# Designing a minibinder for adenylyl-sulfate kinase

The target is bacterial adenylyl-sulfate kinase.

Target sequence: MGRVYWITGLSGAGKTTIAEALLKAIREAGQSAVFLDGDQLREVFGRREAYQREDRLDLALQYARLCKMLSEQGLTVICATISLFKEVHAWNREHIPGYTEIFLKVPLDVLRARDSKAIYSQAAEGKLQQVMGVDIPHDEPPSPDLEIVNDGSRSPAEIARIIYELH

Starting minibinder: MSAEDEATTREIVGELREAKAAEAAGDPYEPVHERLKDVRERLSEFRDDDELDTLFWEVDKQQ

Predicted starting complex, target first:
Amino acid sequence: MGRVYWITGLSGAGKTTIAEALLKAIREAGQSAVFLDGDQLREVFGRREAYQREDRLDLALQYARLCKMLSEQGLTVICATISLFKEVHAWNREHIPGYTEIFLKVPLDVLRARDSKAIYSQAAEGKLQQVMGVDIPHDEPPSPDLEIVNDGSRSPAEIARIIYELH
Amino acid sequence: MSAEDEATTREIVGELREAKAAEAAGDPYEPVHERLKDVRERLSEFRDDDELDTLFWEVDKQQ
């Protein structure tokens, strides 16, 4: 049974960067892994027309079933996806025995500092929050195996080592 | 991003909210689908796919 590393978080949380660092750490240990980020999942499933909530939830569950199938064949899987639905978190925990859930968080002020060339785009993100009338609460995984505030205090390689050494 | 681009984005986000409200109200699938597709295409000029998925997710939560 292969391990499934489910790396989840919102835009700008560093999902792909951390997932790539984890893949590198796995390879340096003489192992291999299937790497699935948002671009690769979009390429595989081709379902760019999943706009309504039910369709987006169904697509996220398809991602989860793919990870389960690969894991059952003995493959290590790294899946970097938003897919922040409580239904998906619950399904994964129940149906994927080797499931490891990593939740990446980035405060807005840290995101703004990291993107010094995009001051106006960070201001635009703040305006989108105001326009939506949201206090940006996330449907966080209720019990992630690891929760990381990706604020730049640790390198991607350090974070990947922590994730890899969980098991 | 210019003030004009910000005003355009705000207007389109308003359209996103209206389309999601129609979805929550049980409006027919096909008209809602086309509205959401149009909204996403128009926002893609200003935002990448991850940002758009985040925005759609946030609006879904408010239904």

All structures and outcomes here are computed, not measured, with each effect judged by comparing predicted interfaces.

## Round 1: tyrosine in place of Phe56

What does an added hydroxyl do at Phe56, in the binder's third helix? The starting design, which is the first parent, has no reliable placement on the target, so no contacts can be assigned to this residue. Tyrosine is predicted to destabilize the complex, and the placement stays uncertain.

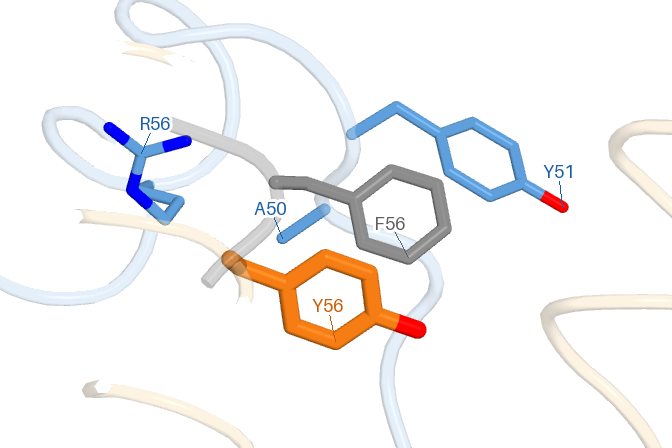
Tyrosine in place of Phe56 near the target's Ala50, Tyr51 and Arg56, with the parent overlaid on the new pose, the old side chain gray, the new one orange and target residues blue. In every panel, a dashed line is a polar contact in that particular model; the discussion ignores those that don't recur across predictions.

## Round 2: serine in place of Glu51

How does the binder fare with small, neutral serine instead of Glu51, also in the third helix? Predicted affinity decreases. Neither version docks convincingly, so no contact explains the loss.

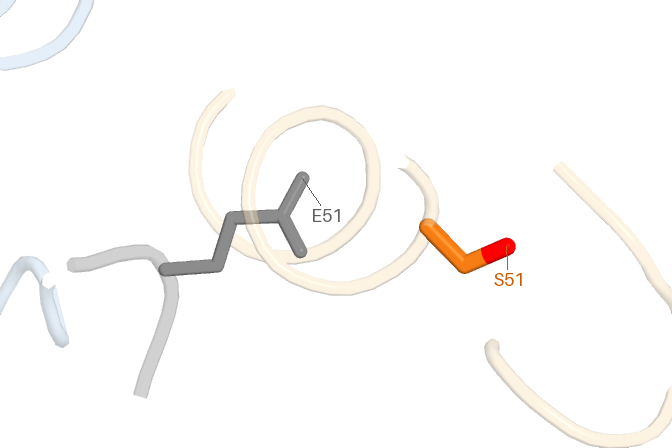
Serine in place of Glu51, with the parent overlaid and no target residue near enough to draw.

## Round 3: glutamine in place of Lys20

What if Lys20, in the binder's first helix, gives up its charge but stays long and polar? The variant comes out behind in the prediction, again without a trustworthy pose to interpret.

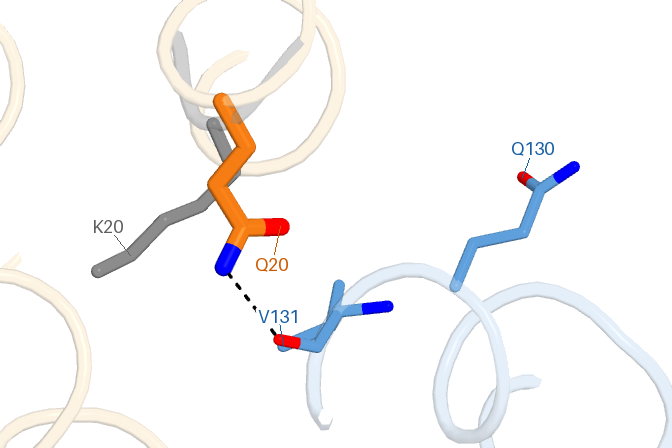
Glutamine in place of Lys20 near the target's Gln130 and Val131, with the parent overlaid.

## Round 4: tryptophan in place of Phe56

Does a larger ring suit the binder's position 56? Tryptophan is predicted to diminish binding. As with tyrosine, the added bulk leaves the docking unresolved.

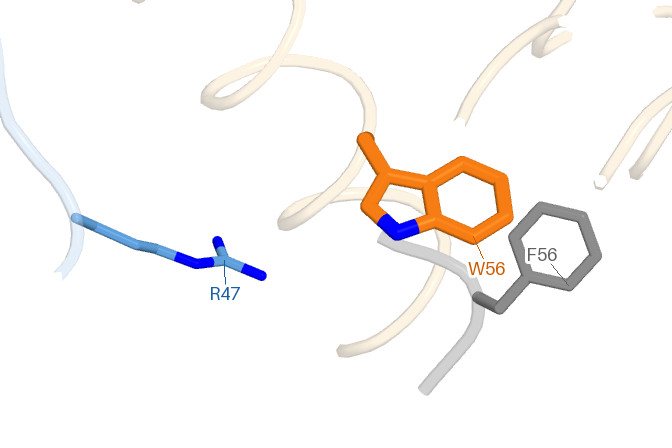
Tryptophan in place of Phe56 near the target's Arg47, with the parent overlaid.

## Round 5: phenylalanine in place of Tyr29

What happens when Tyr29, in the binder's second helix, loses its hydroxyl? This design is expected to be a weaker binder. The ring can no longer form a side-chain hydrogen bond, but the poses are too doubtful to show whether that matters.

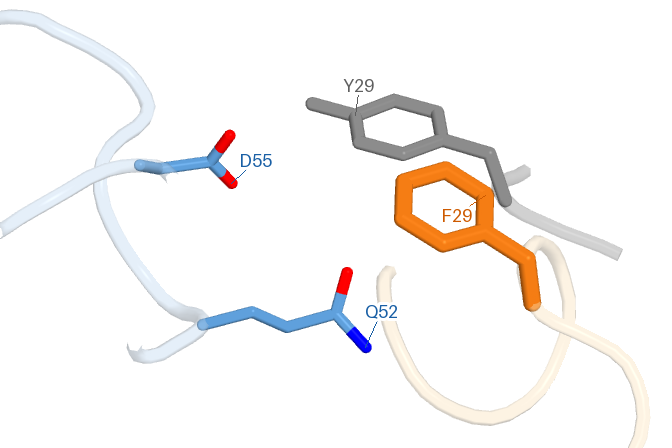
Phenylalanine in place of Tyr29 near the target's Gln52 and Asp55.

## Round 6: alanine in place of Trp57

What comes of trimming Trp57, in the binder's third helix, to a methyl group? The change is predicted to destabilize the complex. Much nonpolar surface disappears, though there is still no dependable model of what it might touch.

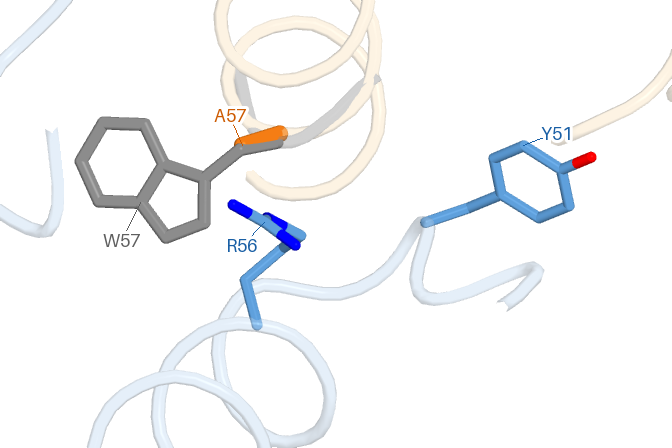
Alanine in place of Trp57 near the target's Tyr51 and Arg56, with the parent overlaid.

## Round 7: lysine in place of Glu51

How does reversing the charge of the binder's Glu51 turn out? Predicted affinity decreases, and the docking remains unsettled. Both serine and lysine trail glutamate, which suggests that the acid is useful here.

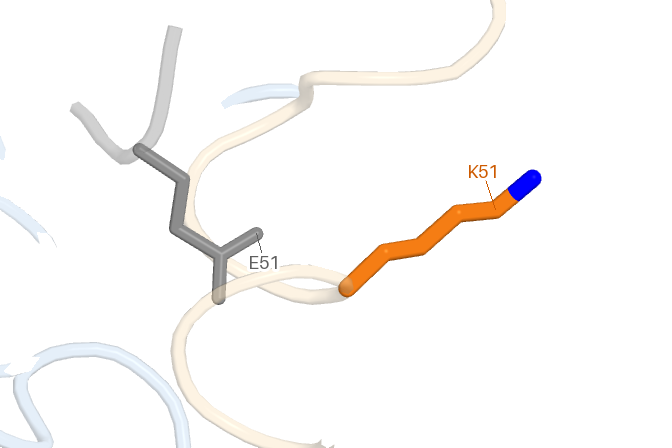
Lysine in place of Glu51, with the parent overlaid and no target residue near enough to draw.

## Round 8: tyrosine in place of Arg47

What does an aromatic ring do at the binder's Arg47, which lies in the loop before the third helix and has no assignable partners? It is predicted to boost binding greatly, and the variant becomes the parent.

The binder now has a well-defined pose. Tyr47 rests against the target's Lys117 and Ile119 and hydrogen-bonds to the backbone of Lys117. Tyrosine probably fits because its ring can cover the hydrocarbon parts of both residues, without bringing a positive charge close to the lysine.

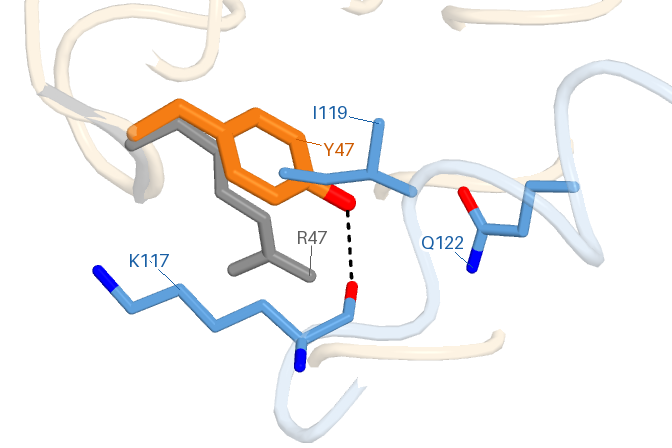
Tyrosine in place of Arg47 near the target's Lys117, Ile119 and Gln122, with the parent overlaid.

## Round 9: methionine in place of Phe56

In the new parent, the binder's Phe56 lies against the target's Tyr51, so how does a flexible nonpolar chain compare? Methionine is predicted to diminish binding. It still touches Tyr51, so no lost partner accounts for the result. Since tyrosine and tryptophan also fall behind, the particular size and shape of phenylalanine may matter.

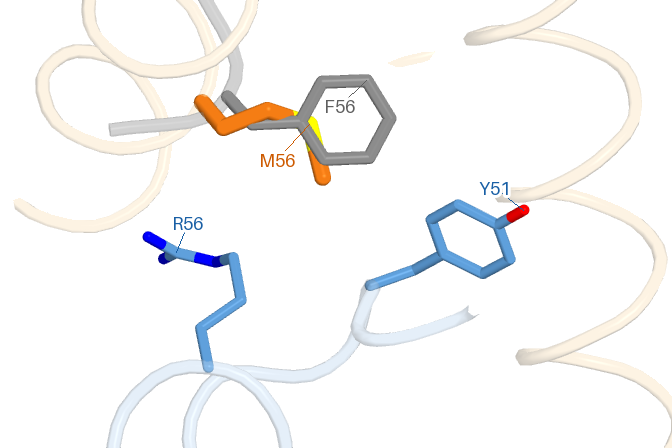
Methionine in place of Phe56 near the target's Tyr51 and Arg56.

## Round 10: methionine in place of Thr54

Thr54, in the binder's third helix, sits against the target's Ser11 and Tyr120, so what does a longer side chain do there? Predicted affinity is essentially unchanged, and the parent stays.

Met54 keeps both partners and also reaches the target's Leu10 and Ile119. Other contacts come and go: the binder's Arg17 gains a hydrogen bond to the target's Ala123 backbone, for instance, while its Glu58 leaves the target's Tyr120. The gains and losses may cancel.

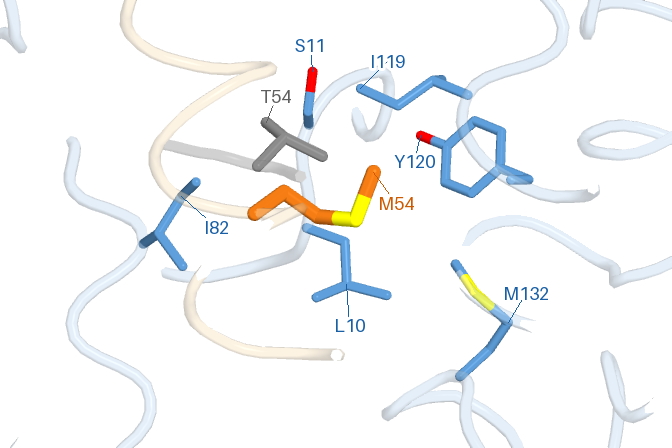
Methionine in place of Thr54 among the target's Leu10, Ser11, Ile119 and Tyr120.

## Round 11: leucine in place of Asp50

What if Asp50, which forms a salt bridge from the binder's third helix to the target's Arg42, becomes nonpolar? The change is predicted to destabilize the complex severely. Leu50 only grazes the target's Ser11, so the likely cause is the loss of a charge pair with almost no packing in return.

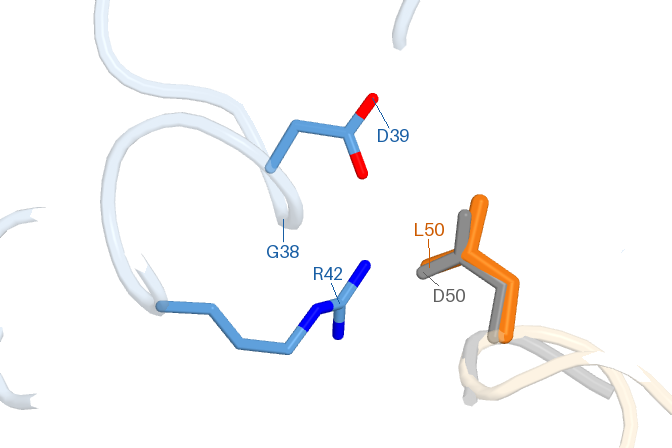
Leucine in place of Asp50 near the target's Gly38, Asp39 and Arg42.

## Round 12: asparagine in place of Glu23

From the binder's first helix, Glu23 touches the target's Gln52 and hydrogen-bonds to the backbone of Arg53, so how does a shorter, neutral residue fare? It comes out far behind in the prediction. Asn23 keeps the Gln52 contact but loses the hydrogen bond, which probably needs glutamate's reach and may benefit from its charge.

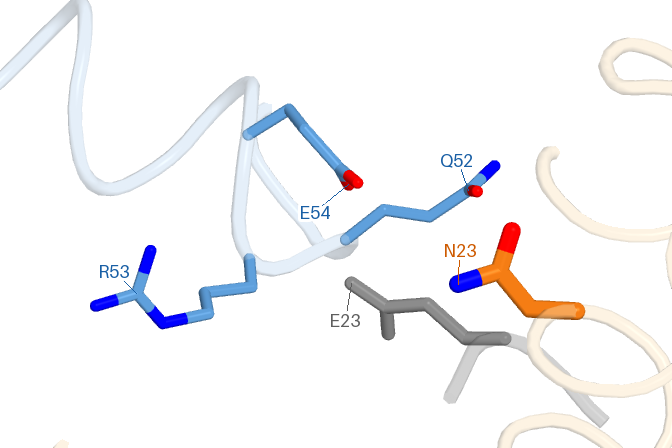
Asparagine in place of Glu23 near the target's Gln52, Arg53 and Glu54.

## Round 13: aspartate in place of Trp57

The binder's Trp57 lies across the target's Leu10 and Leu84, so what happens with a small acid instead? This variant is expected to be a much weaker binder.

Asp57 forms a salt bridge with the target's Arg56 but leaves both leucines. Farther away, the binder's Glu23 and Tyr29 lose their hydrogen bonds involving backbone atoms at the target's Arg53 and Gln52, although some new contacts appear. Together with the alanine result, this suggests that the site needs a large hydrophobic group.

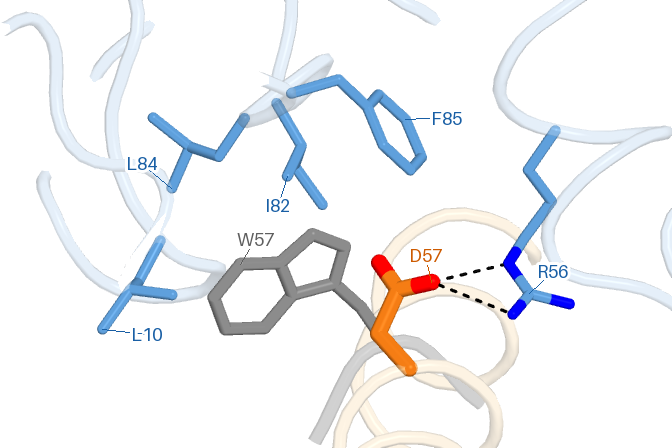
Aspartate in place of Trp57 among the target's Leu10, Arg56, Ile82 and Leu84.

## Round 14: arginine in place of Tyr29

How does arginine compare with the binder's Tyr29, which contacts and hydrogen-bonds to the target's Gln52 and Asp55? The two come out about level in the prediction, so tyrosine stays.

Arg29 keeps its backbone hydrogen bond to Gln52, adds a side-chain one, and forms a salt bridge with Asp55. Tyrosine and arginine can each donate a hydrogen bond to that acid, whereas phenylalanine cannot, which may explain the pattern at this position.

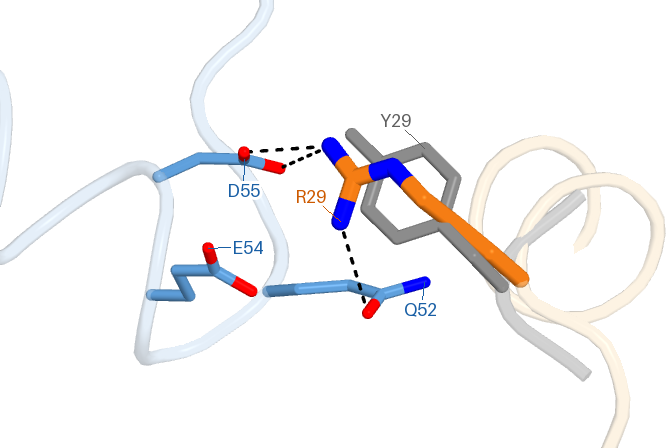
Arginine in place of Tyr29 near the target's Gln52, Glu54 and Asp55.

## Round 15: isoleucine in place of Glu58

Glu58, in the binder's third helix, rests against the target's Tyr120 and Ala123, so what does a branched nonpolar residue do there? Predicted affinity increases sharply, and this design becomes the parent, carrying Tyr47 with it.

Ile58 keeps both partners and adds the target's Val131. This largely nonpolar patch probably suits isoleucine better than a charged group, which is costly to strip of water. Nearby contacts shift too: the binder's Arg10 and Arg17 gain hydrogen bonds with the target's Gln122 and Ala123, while its Val13 and Val59 lose touch with those residues.

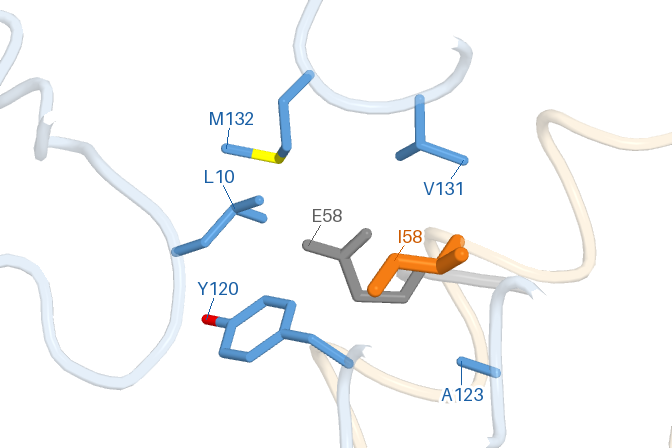
Isoleucine in place of Glu58 among the target's Leu10, Tyr120, Ala123, Val131 and Met132.

## Round 16: arginine in place of Lys37

Lys37, in the binder's second helix, forms a salt bridge with the target's Glu49 and leans on Tyr51, so does the kind of positive group matter? Binding is predicted to stay about the same, and lysine is retained. Arg37 preserves both interactions, suggesting that either long, basic side chain serves.

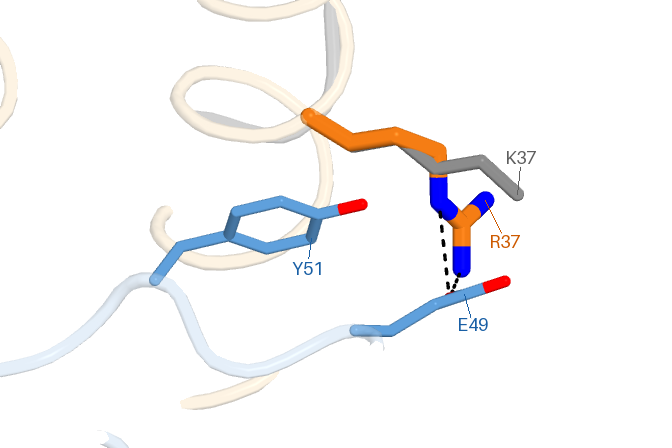
Arginine in place of Lys37 near the target's Glu49 and Tyr51.

## Round 17: phenylalanine in place of Thr9

What if Thr9, which hydrogen-bonds from the binder's first helix to the target's Gln122, becomes a bulky ring? The change is predicted to diminish binding substantially.

Phe9 touches Gln122 but cannot replace the hydrogen bond. The binder's Arg10 also loses its backbone bond to Gln122, and Ile58 parts from the target's Val131. The ring may be nudging the neighboring interface out of position.

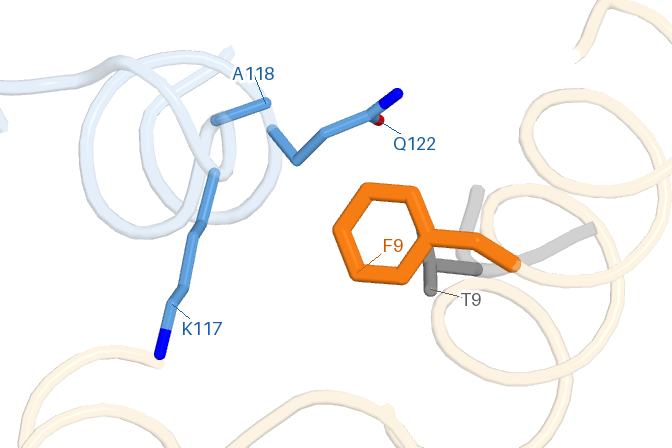
Phenylalanine in place of Thr9 near the target's Lys117, Ala118 and Gln122.

## The final design

The best design overall combines tyrosine in place of Arg47 with isoleucine in place of Glu58. It has a confidently modelled interface and is expected to be a far stronger binder than the start.

Final sequence: MSAEDEATTREIVGELREAKAAEAAGDPYEPVHERLKDVRERLSEFYDDDELDTLFWIVDKQQ

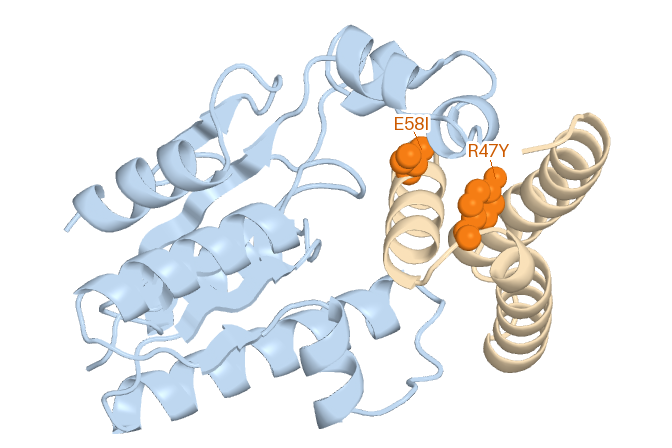
The final complex, with the target pale blue, the binder pale orange and the changed side chains, Tyr47 and Ile58, as orange spheres.

## What does this target want from a binder?

The predictions favor aromatic or nonpolar side chains at the target's hydrophobic patches. The binder's Tyr47 covers the target's Lys117 and Ile119, Ile58 meets Tyr120, Ala123 and Val131, and Trp57 spans Leu10 and Leu84. Against the target's Tyr51, phenylalanine is the preferred residue among those tried at binder position 56.

Around these, the predictions favor well-matched polar groups. In the final model, the binder's Asp50 and Glu51 form salt bridges with the target's Lys15 and Lys117, respectively. Its Glu23 reaches the target's Arg53 backbone, and its small Thr9 hydrogen-bonds to the target's Gln122. There is some freedom at binder position 29 (tyrosine or arginine), position 37 (lysine or arginine) and position 54 (threonine or methionine).

The predictions argue against removing the binder's acids at 23, 50 or 51, shrinking Trp57, losing the hydrogen-bond donor at 29, or putting a bulky ring at 9. A fresh contact or salt bridge does not by itself improve the predicted complex, especially when it displaces a well-matched interaction.